The surface this binder covers lies on a Suppressor of fused-like domain-containing protein from Chloroflexota. It consists of an exposed beta strand and the helices and loops around it, offering backbone hydrogen bonds, nonpolar side chains and several charges.

Target sequence: MTFNLTQFRAALDAAYVRDDDPTALMFDHYLRWKGSPSFIARPVFQEGMGPMETLVSRHFTVLAYQANPLYTTLCTLGASYRVIPFSRVSFGDERGVRYEYIMHAARANEQQAAELLALVAEYPFVHNVEIGPGYVMPVGEPVAPGSPMEYLYFTYPYLDDSRMYESNPWGEIERPELLIQVLWVLPIYRSEAQFIRIAGMEAFEGRLQERHAQIYDAYDLMRLPLVEG

Starting binder: SKVNVPTRVWRARSGRLFVIYKEVDEDDVDEVIDEAVNAESEDPNDEPIKSITLKDGLAIIILKSGIERTFNLAFLLR

Predicted starting complex, target first:
Amino acid sequence: MTFNLTQFRAALDAAYVRDDDPTALMFDHYLRWKGSPSFIARPVFQEGMGPMETLVSRHFTVLAYQANPLYTTLCTLGASYRVIPFSRVSFGDERGVRYEYIMHAARANEQQAAELLALVAEYPFVHNVEIGPGYVMPVGEPVAPGSPMEYLYFTYPYLDDSRMYESNPWGEIERPELLIQVLWVLPIYRSEAQFIRIAGMEAFEGRLQERHAQIYDAYDLMRLPLVEG
Amino acid sequence: SKVNVPTRVWRARSGRLFVIYKEVDEDDVDEVIDEAVNAESEDPNDEPIKSITLKDGLAIIILKSGIERTFNLAFLLR
Repeated sequence: MTFNLTQFRAALDAAYVRDDDPTALMFDHYLRWKGSPSFIARPVFQEGMGPMETLVSRHFTVLAYQANPLYTTLCTLGASYRVIPFSRVSFGDERGVRYEYIMHAARANEQQAAELLALVAEYPFVHNVEIGPGYVMPVGEPVAPGSPMEYLYFTYPYLDDSRMYESNPWGEIERPELLIQVLWVLPIYRSEAQFIRIAGMEAFEGRLQERHAQIYDAYDLMRLPLVEG
Repeated sequence: SKVNVPTRVWRARSGRLFVIYKEVDEDDVDEVIDEAVNAESEDPNDEPIKSITLKDGLAIIILKSGIERTFNLAFLLR
């Protein structure tokens, strides 16, 4: 089964509303990086949504890649339509930063992962907060039924098959007028969220690399916590 | 030629609905719609589909719950 790229690209081109909307650029980037998605998923617009949730649901697509036999890679398209709050000041750059997000999920958890990514795409704008590598976002409930994890951790987009968590050359798009970075989103335990706040992201990722030989294993929602509670 | 056709609807715990699209040869559209409408899913989060009507670049989906939604087949980002 394949995804109709021609139809989707025509929709992207027709939906261009602002000179600084990077969605078509980001889609071309994913095509070069990952190829055609196996399928896409989109949230349905619903009456009564808040203004930021409405904007995200109109601009947001999840691209799903099922090349791995056990895990689906889910990527956001359209989360980067706005500059992250306060990032112009933090970066010292009038472009600021825009993000797109990636999660891996077991096949059974694809729906939960897509929902989490929609929440992530809304989060900095709904709450007017700056996020970035090392940030810990509370979900307020389990990330999936039966999972004890209730937090999301944001980090650099490492290579998918790297045991050493190597930097991904596809993790950034830079142009004179805009900067898009890709962040991995990893479900974590409350004890891990506390550990990251105290010891920092480097210490946490050191434990993560030591315990998990492959990056996909870190996305096992029933994995043992890396720190005791 | 080929078109993207919605074939699954699933409901997140938040109540937010998601639509899954599948690439379909135009000659096979009726068969794929029939399969989607008659599908028996073991996933409790799947929203059973009553009917899918394709017209003028739109998909009109009626769920067995009675909910009706219209989707633009070509304009996913508007």

Every structure and outcome here reflects how a prediction model sees the interface, and none is a laboratory measurement. Each candidate is built on the current lead, initially the starting binder, and compared with it. Substitutions always refer to the binder.

What happens with F18->E and V19->P, both in the binder's second strand? F18 rests against the target's R42, P43, A114 and E115, while V19 pairs its backbone with that of R42. Predicted affinity falls, and the candidate cannot be placed reliably on the target. Proline cannot donate a backbone hydrogen bond and glutamate puts a charge where a ring sat, so either could be responsible.

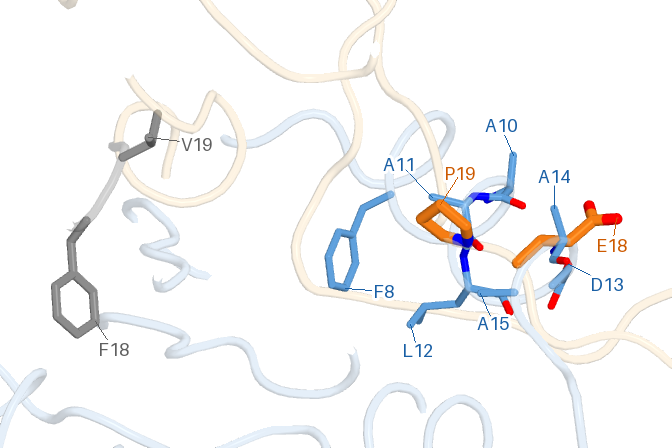
F18->E and V19->P laid onto the earlier pose near target residues F8, L12, D13 and A15, with old side chains gray, new ones orange and target residues blue. These views use one predicted model apiece and draw its polar contacts as dashes; some don't hold up in repeat predictions, and the text doesn't count them.

How does R16->G fare together with F75->L? R16, in the second strand, touches the target's P43 and M49 and forms a salt bridge with E122; the binder's loop residue F75 has no lasting contact. The result is a predicted loss, again with an uncertain placement. Glycine removes the charge and may loosen the strand, though the two substitutions cannot be separated here.

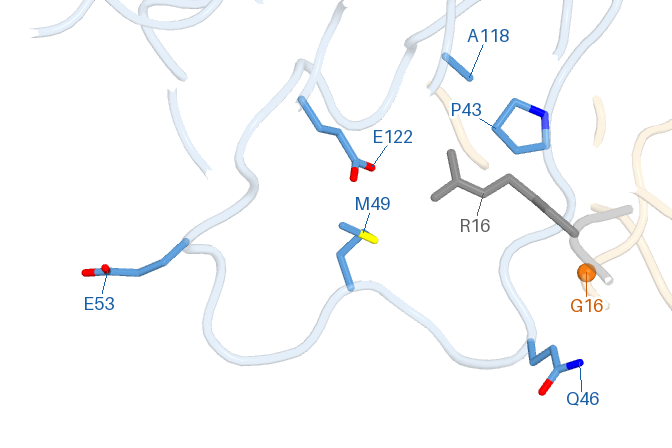
R16->G beside target residues P43, M49 and E122.

Does removing a hydroxyl matter? Y21->F alters a second-strand ring that lies against the target's I40. Predicted affinity rises sharply, and this candidate becomes the current lead. The binder shifts, and F21 pairs its backbone with I40 while its ring meets both I40 and R42. The binder's L76 and L77 also reach I40, and the L76 backbone bonds to the target's T61. The hydroxyl probably fits poorly in this snug arrangement, where it would be partly cut off from water.

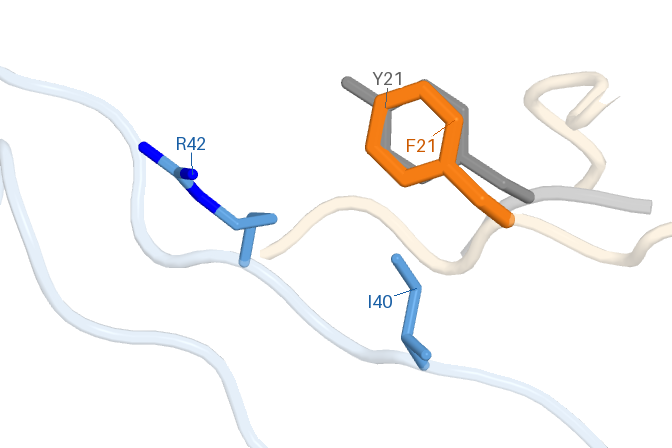
Y21->F with target residues I40 and R42.

What about R8->K in the first strand with D43->Q in a loop? Both old residues only graze the target's Q111. The pair brings a predicted gain and is carried forward. K8 stays at the fringe, while Q43 hydrogen bonds to the target's Q112 and the backbone of A108, and the binder's D46 bonds to Q111. These polar links may explain the gain, but neither substitution can claim it alone.

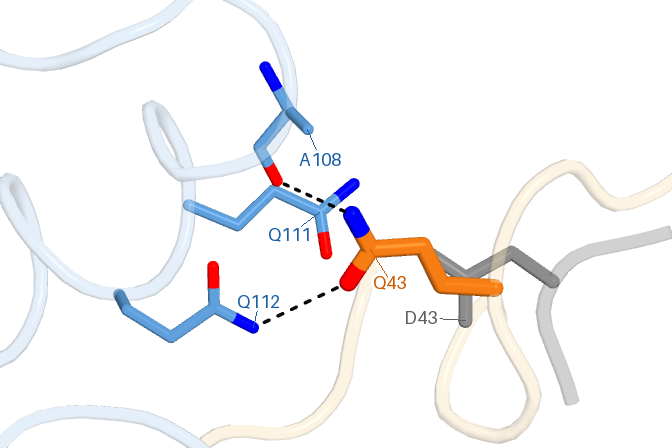
D43->Q near target residues A108, Q111 and Q112.

How does the binder's tail respond to L77->E? The leucine nestles among the target's F27, I40 and its own L77. Predicted affinity drops, so leucine stays. The glutamate merely brushes the target's H59, and the binder's L76 loses its contact with I40 and its backbone bond to R42. A carboxylate likely prefers water to this nonpolar patch and draws the tail away.

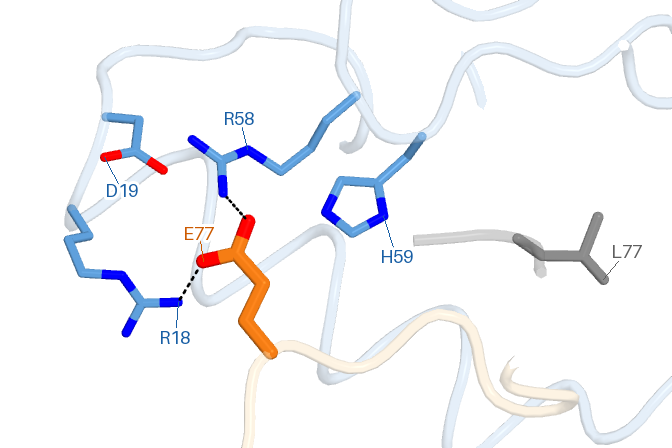
L77->E, with the old binder laid onto the new pose, near target residues R18, D19, R58 and H59.

What does a smaller ring do in the first strand? W10->F replaces a tryptophan that lies along the target's Q111, A114 and E115 and hydrogen bonds to E115. Predicted affinity is about unchanged, and the current lead keeps W10. F10 touches only Q111, but the binder's K22 now meets the target's F39 and its N45 bonds to Q111, which may offset what is lost.

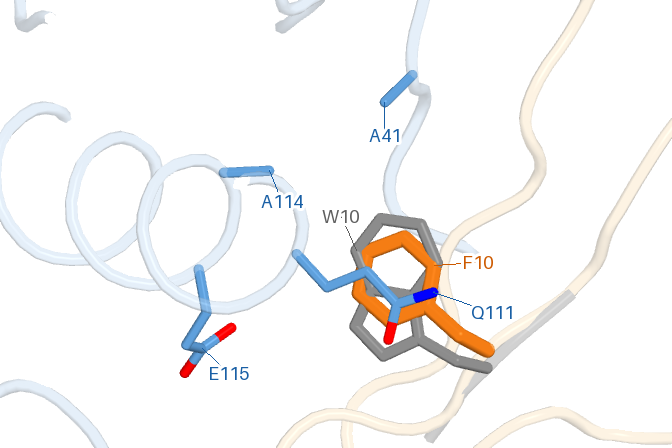
W10->F among target residues A41, Q111, A114 and E115.

How does a negative charge fare near the target's R42? F21->D replaces the ring that leans on the target's I40, at a position whose backbone also pairs with I40. The predicted loss is large, and F21 stays. Aspartate keeps those contacts and even forms a salt bridge with R42, but the binder shifts, its L76 losing the bond to R42 and its L77 leaving I40. A salt bridge apparently cannot replace a nonpolar ring that helps seat the tail.

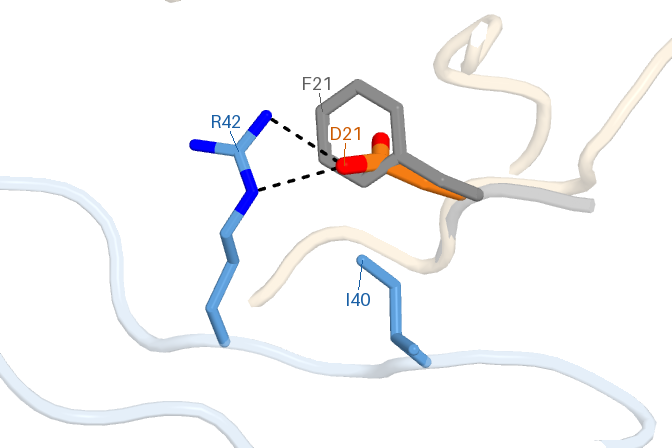
F21->D with target residues I40 and R42.

What follows from lengthening a side chain with V19->L? The valine's contact is its backbone pairing with the target's R42. Predicted affinity falls steeply, and the candidate is dropped. The pairing survives, leucine reaches the target's V44, and the binder's F71 meets R42, so the contacts do not explain the result. One possibility is that beta-branched valine holds the strand in shape better than either leucine or proline.

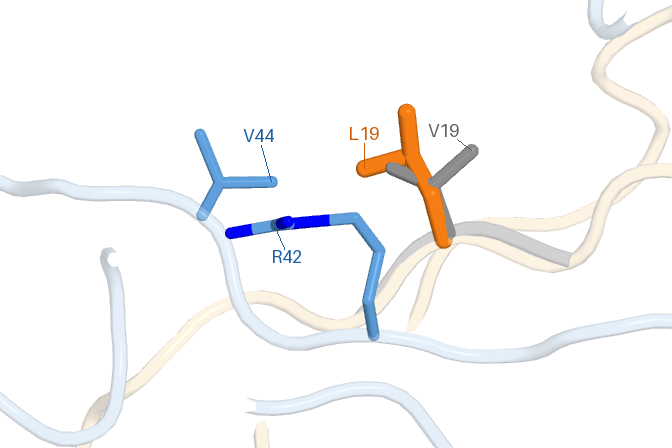
V19->L beside target residues R42 and V44.

What if W10->F is combined with F21->Y? W10 lies on the target's Q111, A114 and E115, and F21 engages I40 through both ring and backbone. A large predicted loss follows, and neither is kept. F10 touches only Q111, while Y21 holds I40 and touches R42. The binder shifts, and its L77 trades the target's F27 and I40 for L12. Since W10->F alone makes little difference, suspicion falls on the hydroxyl.

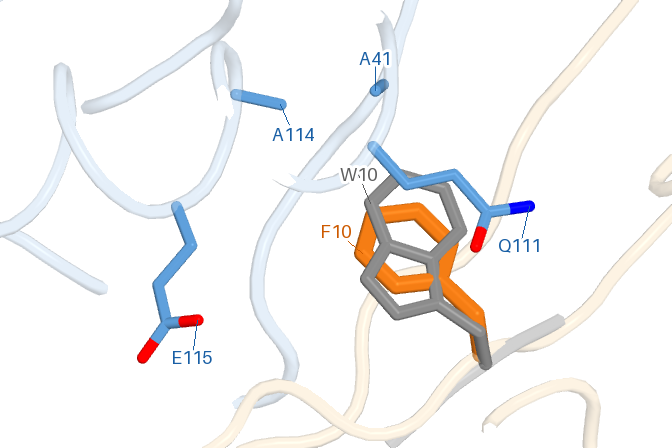
W10->F near target residues A41, Q111, A114 and E115.

How much do A12->N and R13->A change? A12, in the first strand, touches the target's E115. R13, in the next loop, forms salt bridges with E115 and E141 and bonds to the backbone of the target's P142 and V143. Predicted affinity holds roughly level, and the current lead stands. N12 still touches E115, while A13 has no stable partner. Exposed polar contacts may be worth little here because water satisfies the same groups nearly as well.

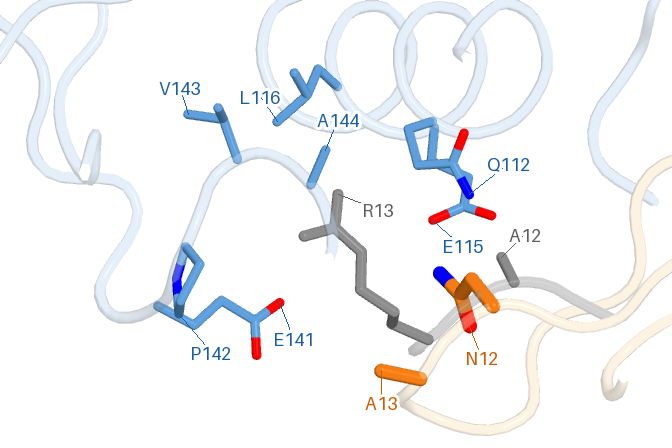
A12->N and R13->A near target residues E115, E141, P142 and V143.

What does F21->Y do by itself, at the ring that lies against the target's I40? Predicted affinity falls a long way, and phenylalanine remains. Y21 still pairs with I40 and touches both I40 and R42, but the binder's L76 loses its bond to R42, its F18 leaves A114 and its R69 leaves V44. This isolates the hydroxyl, whose cost seems to spread through the surrounding interface.

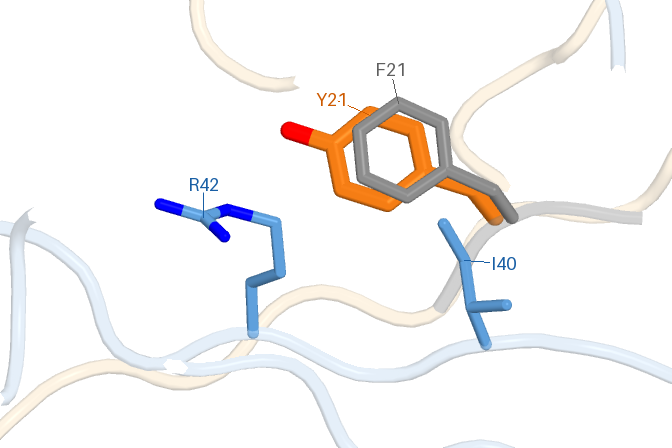
F21->Y with target residues I40 and R42.

What comes of reversing a charge with R16->D? The arginine rests on the target's P43 and forms a salt bridge with E122. This candidate shows a predicted loss and is set aside. D16 makes no persistent contact, and the binder's L77 comes away from F27 and I40. Aspartate is probably too short to cover P43 and may be repelled by E122.

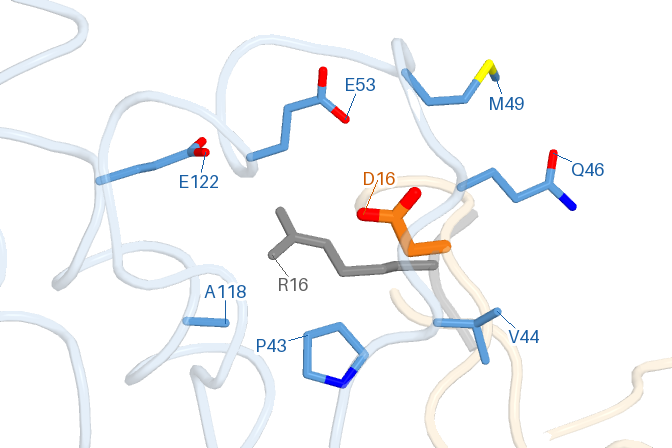
R16->D near target residues P43, M49 and E122.

How do R13->K and F75->Y fare, both in loops? R13 engages the target's E115 and the stretch from E141 to V143, while F75 now lies against the target's D13. There is no clear predicted change, and neither is adopted. K13 keeps the salt bridge to E141 and the bond to P142, and Y75 just skims the target's R42. Both positions appear tolerant of similar side chains.

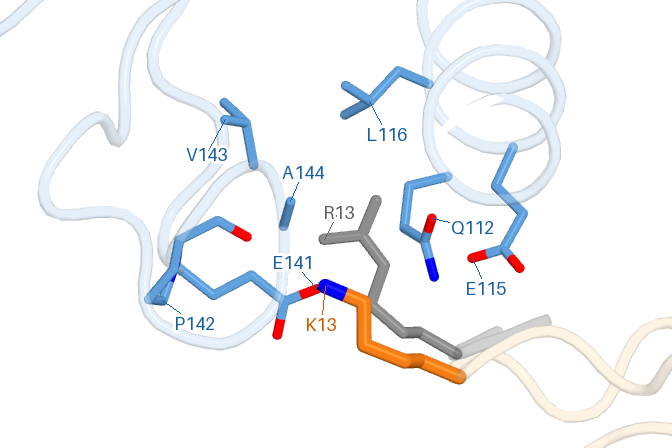
R13->K near target residues E115, E141, P142 and V143.

What is the effect of R11->L with L76->H? R11, in the first strand, hardly reaches the target's E115. L76, in the tail, sits against I40 and R42, and its backbone bonds to R42 and T61. The predicted loss is heavy, and the pair is discarded. The binder shifts, L11 has no regular contact, H76 only grazes the target's R58, and the binder's L77 leaves F27 and I40. A more polar residue unseating the tail is the likelier cause, though it is not tested alone.

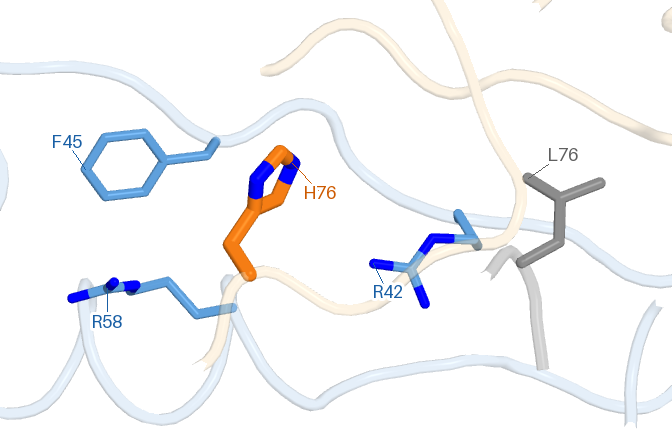
L76->H, with the old binder laid onto the new pose, near target residues R42, F45 and R58.

What happens when R69->I removes a charge from the fifth strand? The arginine lies against the target's V44. Predicted affinity rises, making this candidate the current lead. I69 keeps the contact with V44, and the binder's neighboring F71 now also reaches R42. Isoleucine plausibly suits both its nonpolar partner and the strand it sits in.

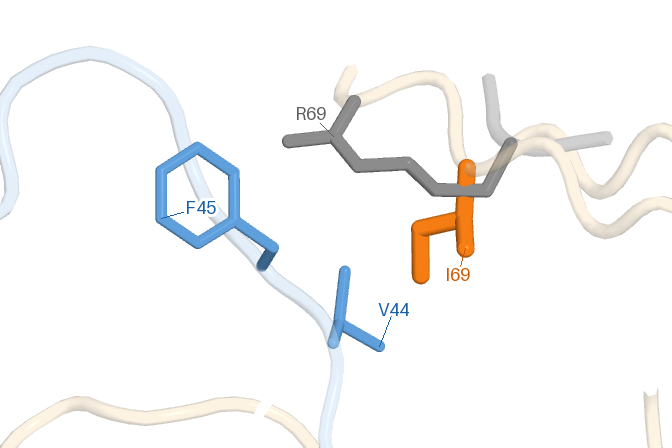
R69->I beside target residues V44 and F45.

How does the second strand take R16->P? The arginine still touches the target's P43 and pairs with E122. Predicted affinity drops sharply, so R16 is retained. Proline finds no lasting contact, and the binder shifts. Like glycine and aspartate here, it gives up the salt bridge, and its ring may also distort the strand next to where the binder's L17 pairs with the target's V44.

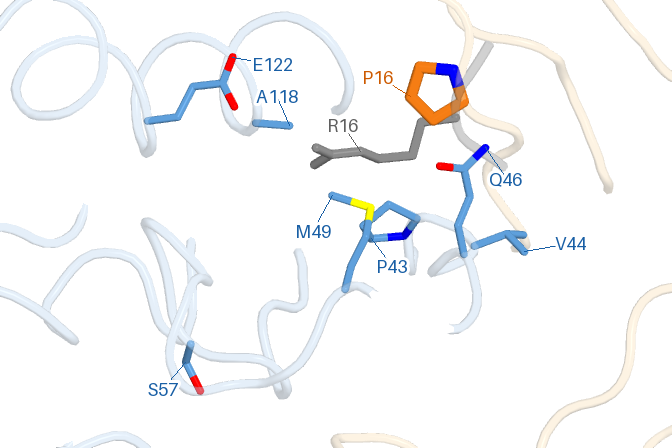
R16->P near target residues P43, V44 and E122.

What does trimming side chains with K22->A and F71->V do? K22, in the second strand, lightly touches the target's S38 and F39, while F71, in the fifth, covers R42 and V44. The outcome is a predicted loss, and the current lead is unchanged. Neither smaller residue stays in touch with the target. The missing ring is the more probable cause, given its closer contact, but the pair leaves that open.

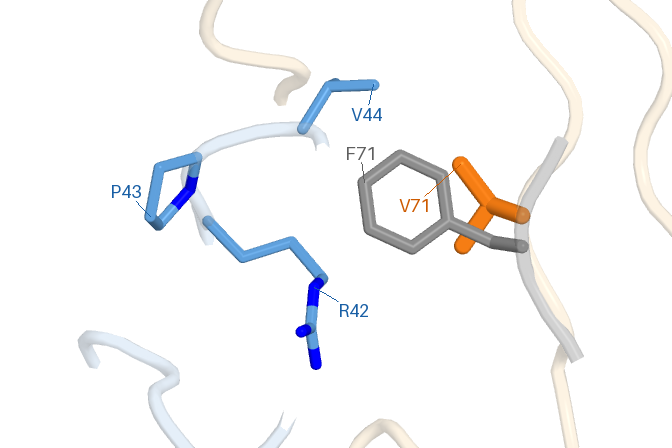
F71->V near target residues R42, P43 and V44.

Does it matter if Q43->D restores the starting residue? The glutamine hydrogen bonds to the backbone of the target's A108. Predicted affinity stays about the same, and Q43 remains. D43 only brushes the target's Q111, and the binder's D46 loses its bond to Q111. These links therefore seem dispensable in this setting, which cautions against crediting glutamine for the earlier predicted gain shared with R8->K.

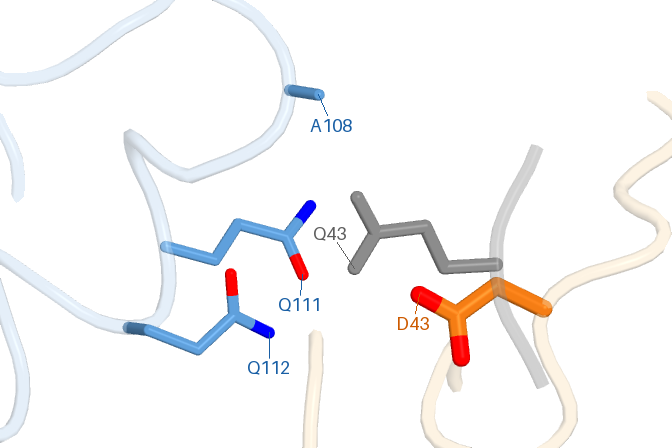
Q43->D near target residues A108, Q111 and Q112.

The best design of the series carries R8->K, Y21->F, D43->Q and R69->I. Its predicted affinity is far above that of the starting binder, and its interface is modelled with confidence.

Best design: SKVNVPTKVWRARSGRLFVIFKEVDEDDVDEVIDEAVNAESEQPNDEPIKSITLKDGLAIIILKSGIEITFNLAFLLR

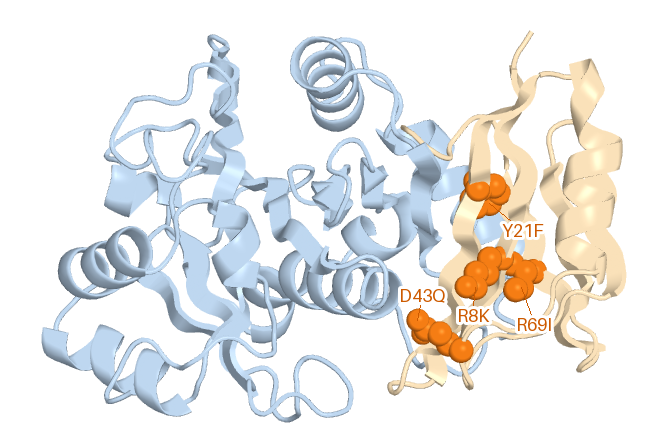
The whole final complex, with the target pale blue, the binder pale orange and the side chains that differ from the start as orange spheres.

The predictions favor a binder whose second strand extends the target's sheet, with binder positions 17, 19 and 21 pairing with the target's V44, R42 and I40. Along that strand they prefer phenylalanine at 21, valine at 19 and arginine at 16, within reach of the target's E122. Nonpolar side chains surround the pairing: the binder's F18 meets the target's P43, its I69 and F71 cover V44, and its tail leucines at 76 and 77 settle on the patch around I40 and F27. The evidence for F18, F71 and L76 comes only from paired substitutions.

Binder positions 10, 12, 13, 43 and 75 appear more forgiving, even where they make attractive polar contacts. What the predictions disfavor is a hydroxyl or negative charge at 21, leucine at 19, loss of the arginine at 16, proline in the pairing strand, and polar replacements for the tail leucines.